Mutating a minibinder against FliE

The target was the flagellar hook-basal body complex protein FliE from Verrucomicrobiota.

Target sequence: MLEQADQIKQAISANDSLQTSQASATGEAGTSFANMLKSLAQDVSVKSAQAGEAVQGVLAGEGVPLHQAVIAAEEASVSFQLMVEVRNKLLESYQELMRMQV

Starting binder: KEEEDEEDEDEFEKEIALRLAKKLNKNNDKIIKIFDDLEDYAEDASDDSDDDDDEIAEILSAEFKVMKAKFKVNEKKVNKALKKAKK

The predicted pose of the binder on its target:
């Protein structure tokens, strides 16, 4: 369902906002970000395992149709892209902070 | 000749499945690296921080290690499937 994507978008937006307003909620932002990252990583892990099982079923001739493996791999790829987006935002924030201190 | 055509289709499906397995491994490797970087962040923060910040950094580092281990298990499973397909 789309509820998980909405929560991830809200957490990313809130994290950007809190980076701009550092003084008010640094501790809460860190905990909220960690929980979102944990939830996203769990989702990616599940989807990756499901895709691996489907691919194994195709390769082993267990009657798993190829399109099932393709769909599962695409779902894992979408979840992976969300994880990369979160990491990119974190890296941008860290680089900006290092630049300010120089 | 037509038997060769059917074997070519089976080989095509195997090639697609092998490509998917390699993509899954590539994605798993990138995620493992992301968690390696995050663990380094948490360790650096723990070294520079007081005890209270140390506790949060240790919890985060432990969580990142657990997640990394799950992706390593997934990668090992895919590698086993790749080796079986060669035989």
């Amino acid at each position: 369902m789309l509820e998980q994507a909405d929560q991830i978008k809200q957490a990313i937006s809130a994290n950007d906002s809190l980076q701009t307003s550092q003084a008010s909620a640094t501790g809460e932002a860190g905990t909220s970000f960690a929980n979102m990252l944990k939830s996203l990583a769990q989702d990616v892990s599940v989807k990756s395992a499901q895709a691996g099982e489907a691919v194994q079923g195709v390769l082993a001739g267990e009657g798993v149709p190829l399109h099932q493996a393709v769909i599962a791999a695409e779902e894992a790829s979408v979840s992976f892209q969300l994880m990369v987006e979160v990491r990119n935002k974190l890296l941008e924030s860290y680089q900006e902070l290092m630049r300010m201190q120089v | 000749k037509e038997e060769e055509d059917e074997e070519d289709e089976d080989e095509f499906e195997k090639e697609i499945a092998l490509r998917l397995a390699k993509k899954l491994n590539k994605n798993n490797d990138k995620i493992i690296k992301i968690f390696d970087d995050l663990e380094d962040y948490a360790e650096d923060a723990s070294d520079d921080s007081d005890d209270d910040d140390d506790e949060i950094a240790e919890i985060l580092s432990a969580e990142f290690k657990v997640m990394k281990a799950k992706f390593k298990v997934n990668e090992k499973k895919v590698n086993k499937a790749l080796k079986k397909a060669k035989k």

All structures and binding effects described here were computed, not measured.

1. D37Y/F71Q in the binder was predicted to leave binding about as it was. On helix 1, Y37 traded a salt bridge with target R87 for packing on R87 and L90 and hydrogen bonds to the target backbone. On helix 2, Q71 gave up the ring's packing on target A41, V44 and S45 for a hydrogen bond to S48. Gains and losses may have cancelled, and the starting design remained the baseline.

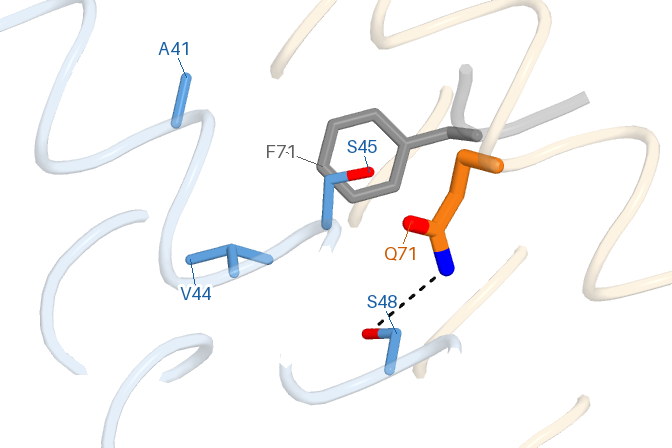
F71Q beside target A41, V44, S45 and S48, with the old side chain gray, the new one orange and target residues blue. The close-ups each come from a single predicted structure, whose polar contacts are dashed; a bond that most other predictions lack is treated as absent in the text.

2. Next to the baseline, the I16V/N27Q/Y41L/S61I variant was predicted to bind better. On helix 1, V16 kept the contact with target L66, and L41 the one with target Y94. The longer Q27 reached target S77 as well as F80, while position 61 on helix 2 made no lasting contact either way. The extra reach may have helped, though no mutation was tested alone. All four entered the baseline.

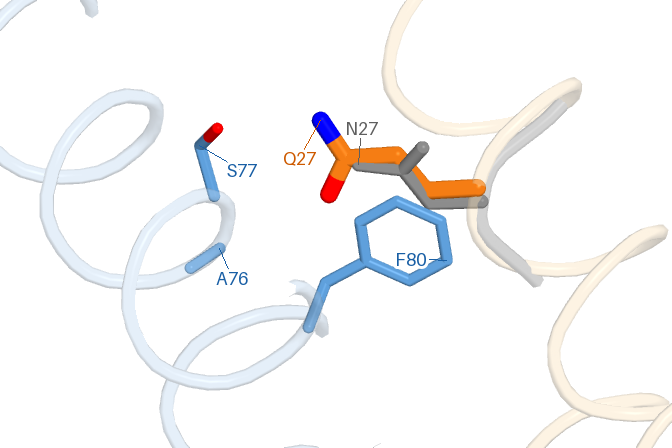
N27Q with target A76, S77 and F80.

3. With E13W/A21Y/D44K/A85L, the binder was expected to bind far less avidly. Binder E13 and A85 had rested on target L66 and L59, while A21 and D44 had only grazed target V55 and Y94. The candidate could not be placed reliably on the target, so its contacts offered no explanation. Three residues grew much bulkier, making crowding one possibility. The baseline stood.

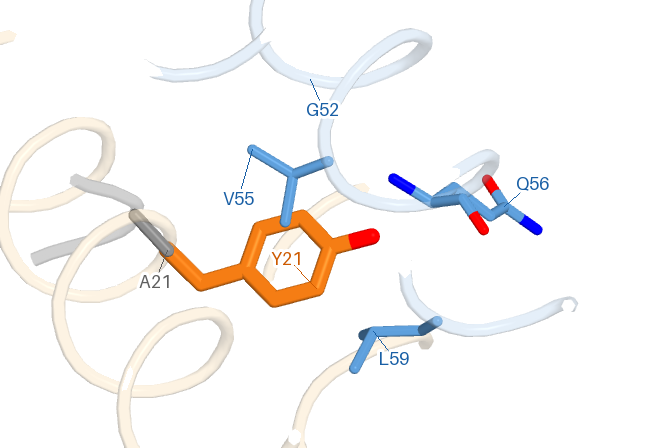
A21Y with target G52, V55, Q56 and L59.

4. I34T/V78M weakened predicted binding and was dropped. In the middle of helix 1, I34 had packed on target V84 and R87, but the smaller, polar threonine kept only R87. On helix 2, M78 settled against target G52, which valine had hardly reached. Binder N28 also lost its hydrogen bond to target S48. Reduced hydrophobic cover at position 34 was a plausible cost.

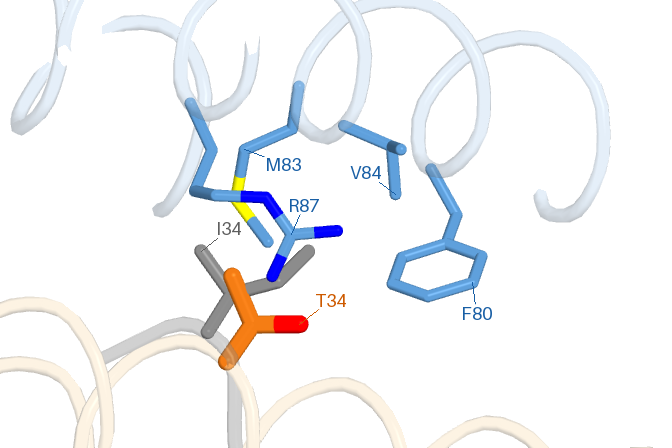
I34T with target F80, M83, V84 and R87.

5. Compared with the baseline, the I31L/V78M candidate bound better in the prediction. I31 on helix 1 had packed only on target F80, whereas leucine, branching farther from the backbone, also reached V44 and M83. M78 now lay across target G52, V55 and Q56. This wider packing probably outweighed the N28 hydrogen bond, which was lost again. Since V78M also appeared in candidate 4, its partner mutation evidently mattered. Both mutations were carried forward.

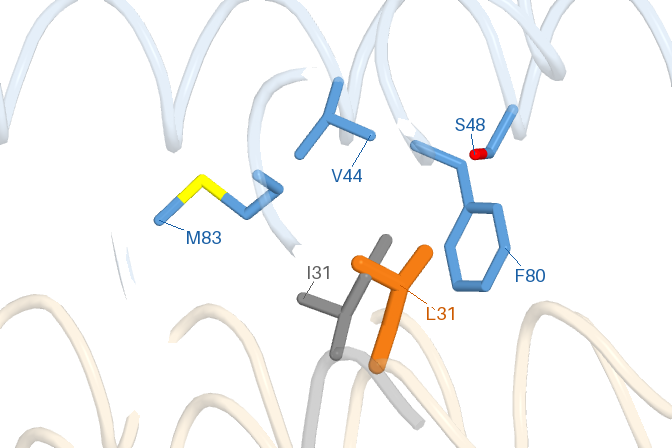
I31L with target V44, S48, F80 and M83.

6. With E13M/L82F, the binder was expected to bind less avidly. M13, early in helix 1, packed on target L66 as glutamate had. F82, late in helix 2, lost leucine's faint contact with target L59, and binder L24 and M78 both came off target V55. The ring may have disturbed packing nearby. Neither mutation was kept.

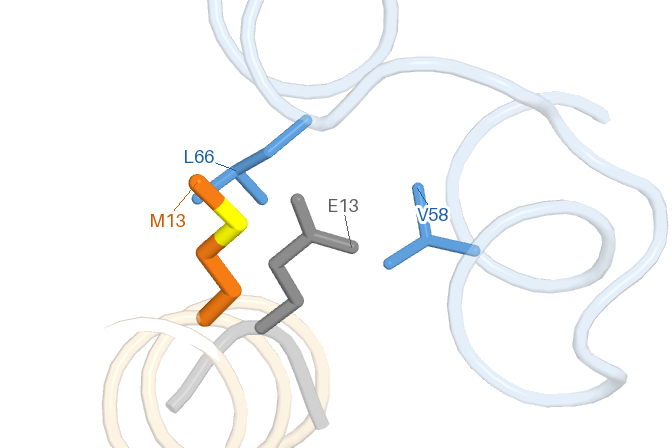
E13M with target V58 and L66.

7. L20Q/F64L was computed to weaken binding. L20 on helix 1 had sat against target V55, A69 and V70, a nonpolar patch poorly suited to an amide, and glutamine touched only A73. On helix 2, L64 lost the phenylalanine's contact with target L37, although binder L60 picked that residue up. The vacated patch at position 20 seemed the likelier cost, and the baseline was unchanged.

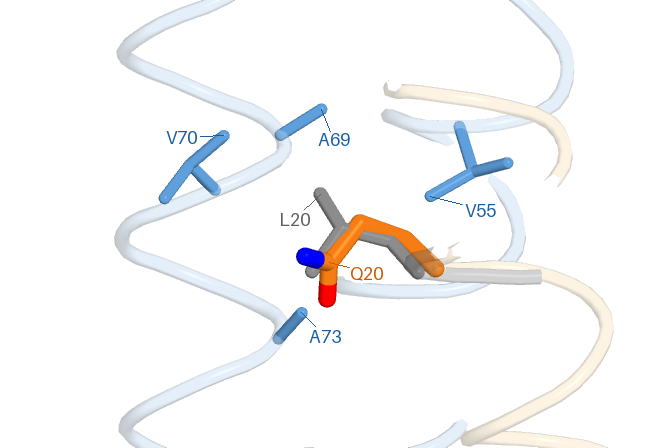
L20Q with target V55, A69, V70 and A73.

8. Relative to the baseline, the E63S/F64M variant was predicted to bind about equally well. Both helix 2 positions loosened: S63 only brushed target K38, and M64 left target L37 for a marginal contact with A41. Binder L60 again covered L37, perhaps compensating. This tolerance at position 64 pointed further toward L20Q as the problem in candidate 7. The pair was not adopted.

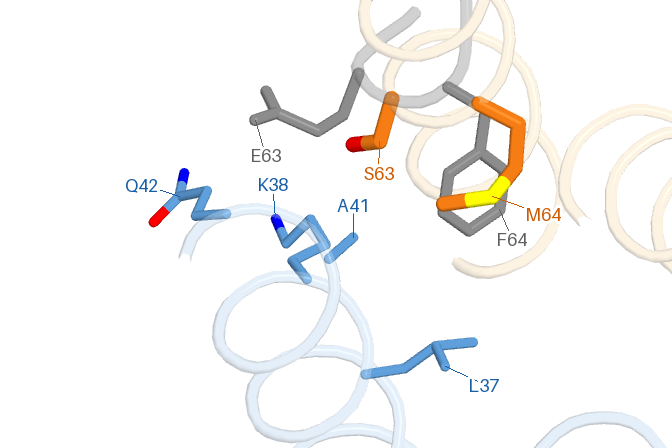
E63S/F64M with target L37, K38, A41 and Q42.

9. With L38F/E63L, the binder was expected to bind much as before. F38 on helix 1 added target M83 and L90 to the existing contact with R87, and L63 packed on target K38 as glutamate had. More contact brought no evident benefit, and position 63 again appeared not to need its charge. The baseline stayed.

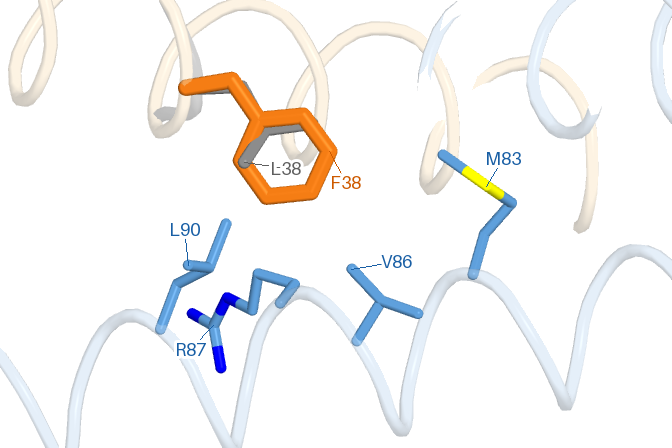
L38F with target M83, V86, R87 and L90.

10. I34L/M78N reduced predicted binding. L34 kept isoleucine's contacts with target M83, V84 and R87, but the short, polar N78 retained only a light touch on G52 and Q56 and none on V55. Binder L31, L41 and F71 each lost a contact too. The N28 hydrogen bond returned, apparently without making up for the lost packing, and the candidate was set aside.

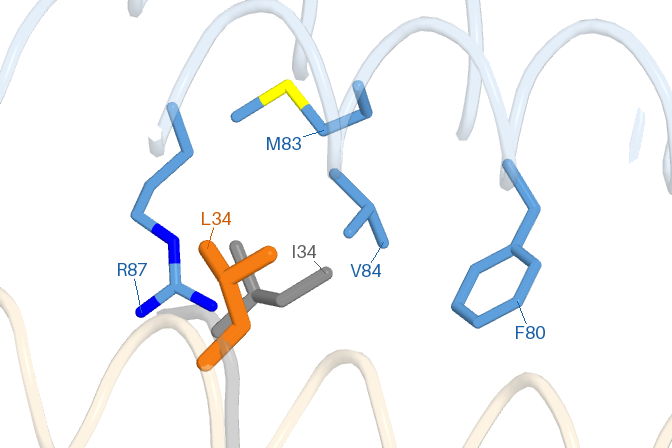
I34L with target F80, M83, V84 and R87.

11. Against the baseline, the E13S/A81G variant was modelled as binding worse. S13 still met target L66. On helix 2, G81 lost alanine's packing on target Q56, and neighbouring M78 lost V55 and Q56. Glycine removes a methyl group and tends to destabilize helices, so this end may have loosened despite new hydrogen bonds from binder D48 and K77. The mutations were discarded.

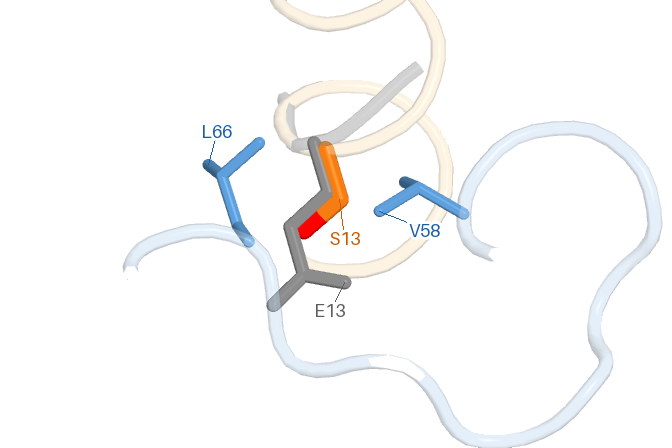
E13S with target V58 and L66.

12. With F71H/N74P, the binder was predicted to bind less avidly. The more polar H71 kept only S45 of the phenylalanine's target partners V44, S45 and S48. P74 lost a slight contact with target A49, and farther along helix 2, A81 and A85 came away from target Q56 and L59. Proline cannot donate a backbone hydrogen bond and may have bent the helix. The baseline was retained.

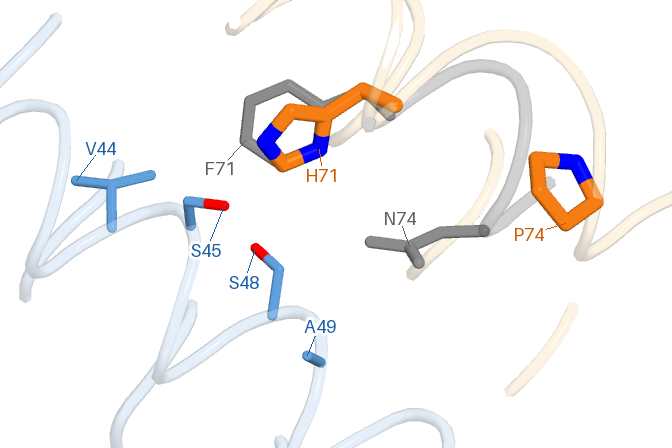
F71H/N74P with target V44, S45, S48 and A49.

13. S46K/L82I strengthened predicted binding. Position 46 on helix 1 had no persistent target contact in either form, and I82 skimmed target L59 just as leucine had. Binder F35 gained target M83, but that had also happened in several rejected candidates, so the contacts did not explain the improvement. This candidate became the baseline.

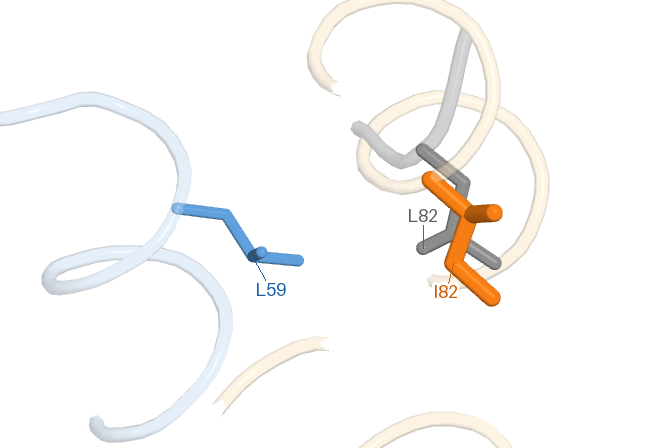
L82I near target L59, with the old binder laid onto the new pose.

14. Beside the baseline, the A21L/L41M variant was computed to bind worse. M41 preserved the packing on target L90, L91 and Y94. L21, also on helix 1, pressed on target V55 where alanine had only grazed V55 and L59. Nearby, binder L18 lost target L59 and M78 lost G52, suggesting that the added bulk displaced its neighbours. Neither mutation went forward.

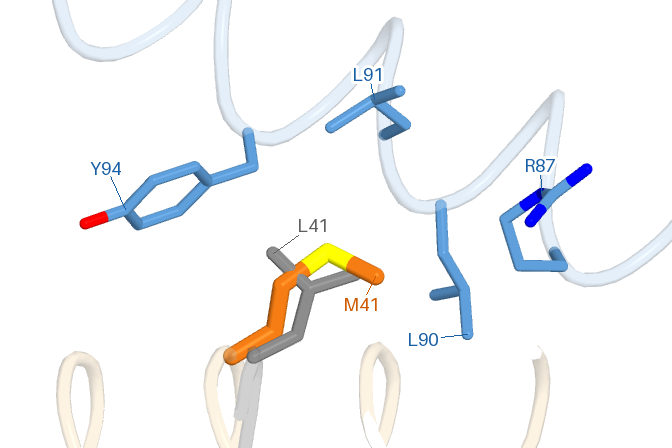
L41M with target R87, L90, L91 and Y94.

15. With A17Y/F35M, the binder was expected to bind much less avidly. Y17 on helix 1 added target L66 to alanine's contacts with V58 and L59, but binder E13 and L18 lost their own contacts with L66 and L59. M35 kept target M83 and lost A41. Crowding at one site and underfilling at the other could both have contributed. The baseline held.

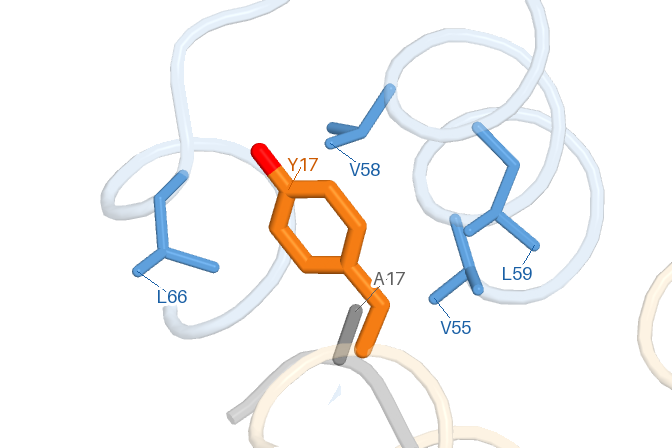
A17Y with target V55, V58, L59 and L66.

16. L31W/M78Y sharply weakened predicted binding and was rejected. W31 kept leucine's target partners and added S79. Y78 hydrogen-bonded to the backbone of target S48 and stayed on G52, but lost V55 and Q56. Binder I34 and D37 also lost packing on target M83 and R87. The large, rigid rings probably fitted less well than the aliphatic chains they replaced.

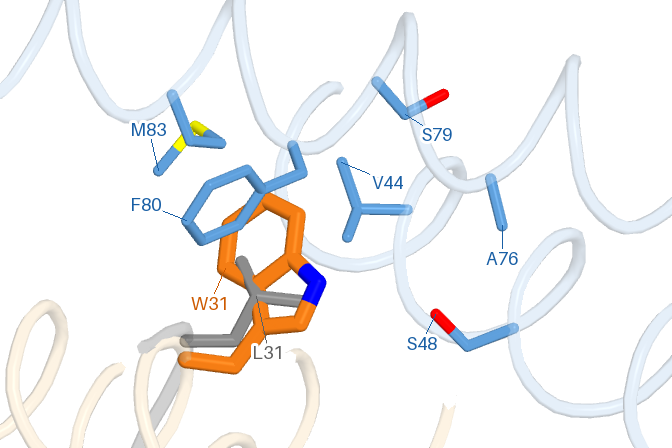
L31W with target V44, S48, A76, S79, F80 and M83.

17. Next to the baseline, the F35K/I82L variant was predicted to bind far worse. K35 kept target A41 but lost M83, and the whole binder shifted, leaving L82 faintly touching target E74 instead of L59. Binder L24, L41 and L60 lost target V55, L91 and A34, respectively. Leucine at 82 had been present in earlier baselines, so a charge on the nonpolar surface at 35 was the likelier disruption. The candidate was not kept.

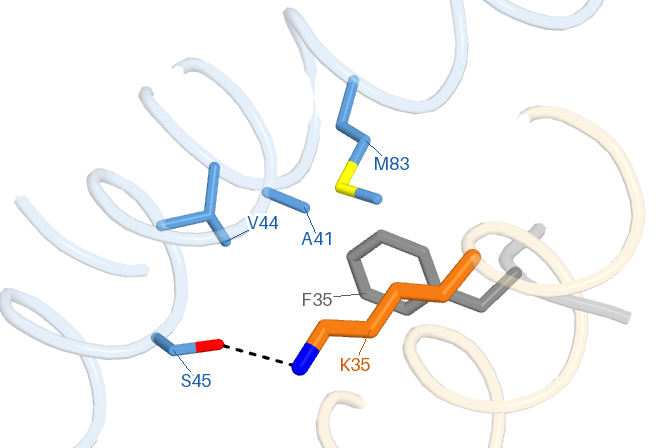
F35K with target A41, V44, S45 and M83.

18. With D44A/K87S, the binder was expected to bind more avidly. A44 on helix 1 packed on target Y94, as aspartate had, while the binder's last residue, 87, made no sustained contact in either form. Replacing a carboxylate beside the aromatic ring with helix-friendly alanine may have helped, but the contacts showed no clear cause. Both mutations were accepted.

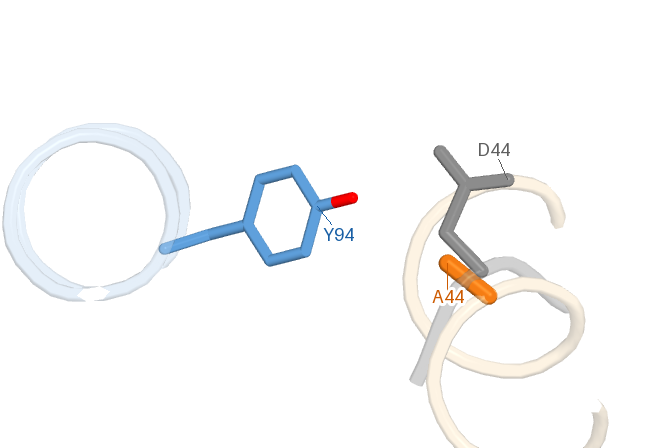
D44A with target Y94.

Candidate 18 was the best design overall, with a confidently modelled interface and far better predicted binding than the start. It carried I16V/N27Q/I31L/Y41L/D44A/S46K/S61I/V78M/L82I/K87S.

Final binder: KEEEDEEDEDEFEKEVALRLAKKLNKQNDKLIKIFDDLEDLAEAAKDDSDDDDDEIAEILIAEFKVMKAKFKVNEKKMNKAIKKAKS

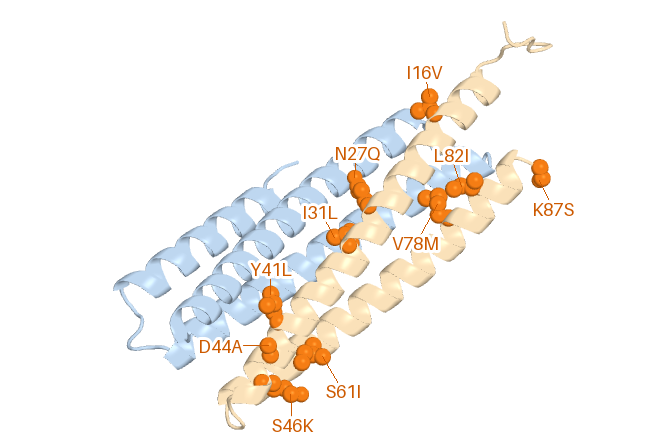
The final complex, with the target pale blue, the binder pale orange and side chains that differ from the start as orange spheres.

For this target, the predictions favored a long, mostly hydrophobic binding face with side chains of well-matched size. On helix 1, that meant leucine at 20 against target V55, A69 and V70, and L31, I34 and F35 across target V44, F80, M83 and V84. Binder D37 formed a salt bridge with target R87, though a tyrosine variant was tolerated, and L41 and A44 met the target around Y94. On helix 2, F71 covered target V44, S45 and S48, and flexible M78 spanned G52, V55 and Q56. Alanine appeared to suit binder positions 17, 21, 81 and 85, while 38, 63 and 64 accepted substitutions.

The predictions disfavored candidates with polar or charged residues at binder positions 20, 34, 35 or 78, added bulk at 17 or 21, large rings at 31, 78 or 82, or proline or glycine within helix 2. Because mutations always came in groups, each of these preferences remained an inference.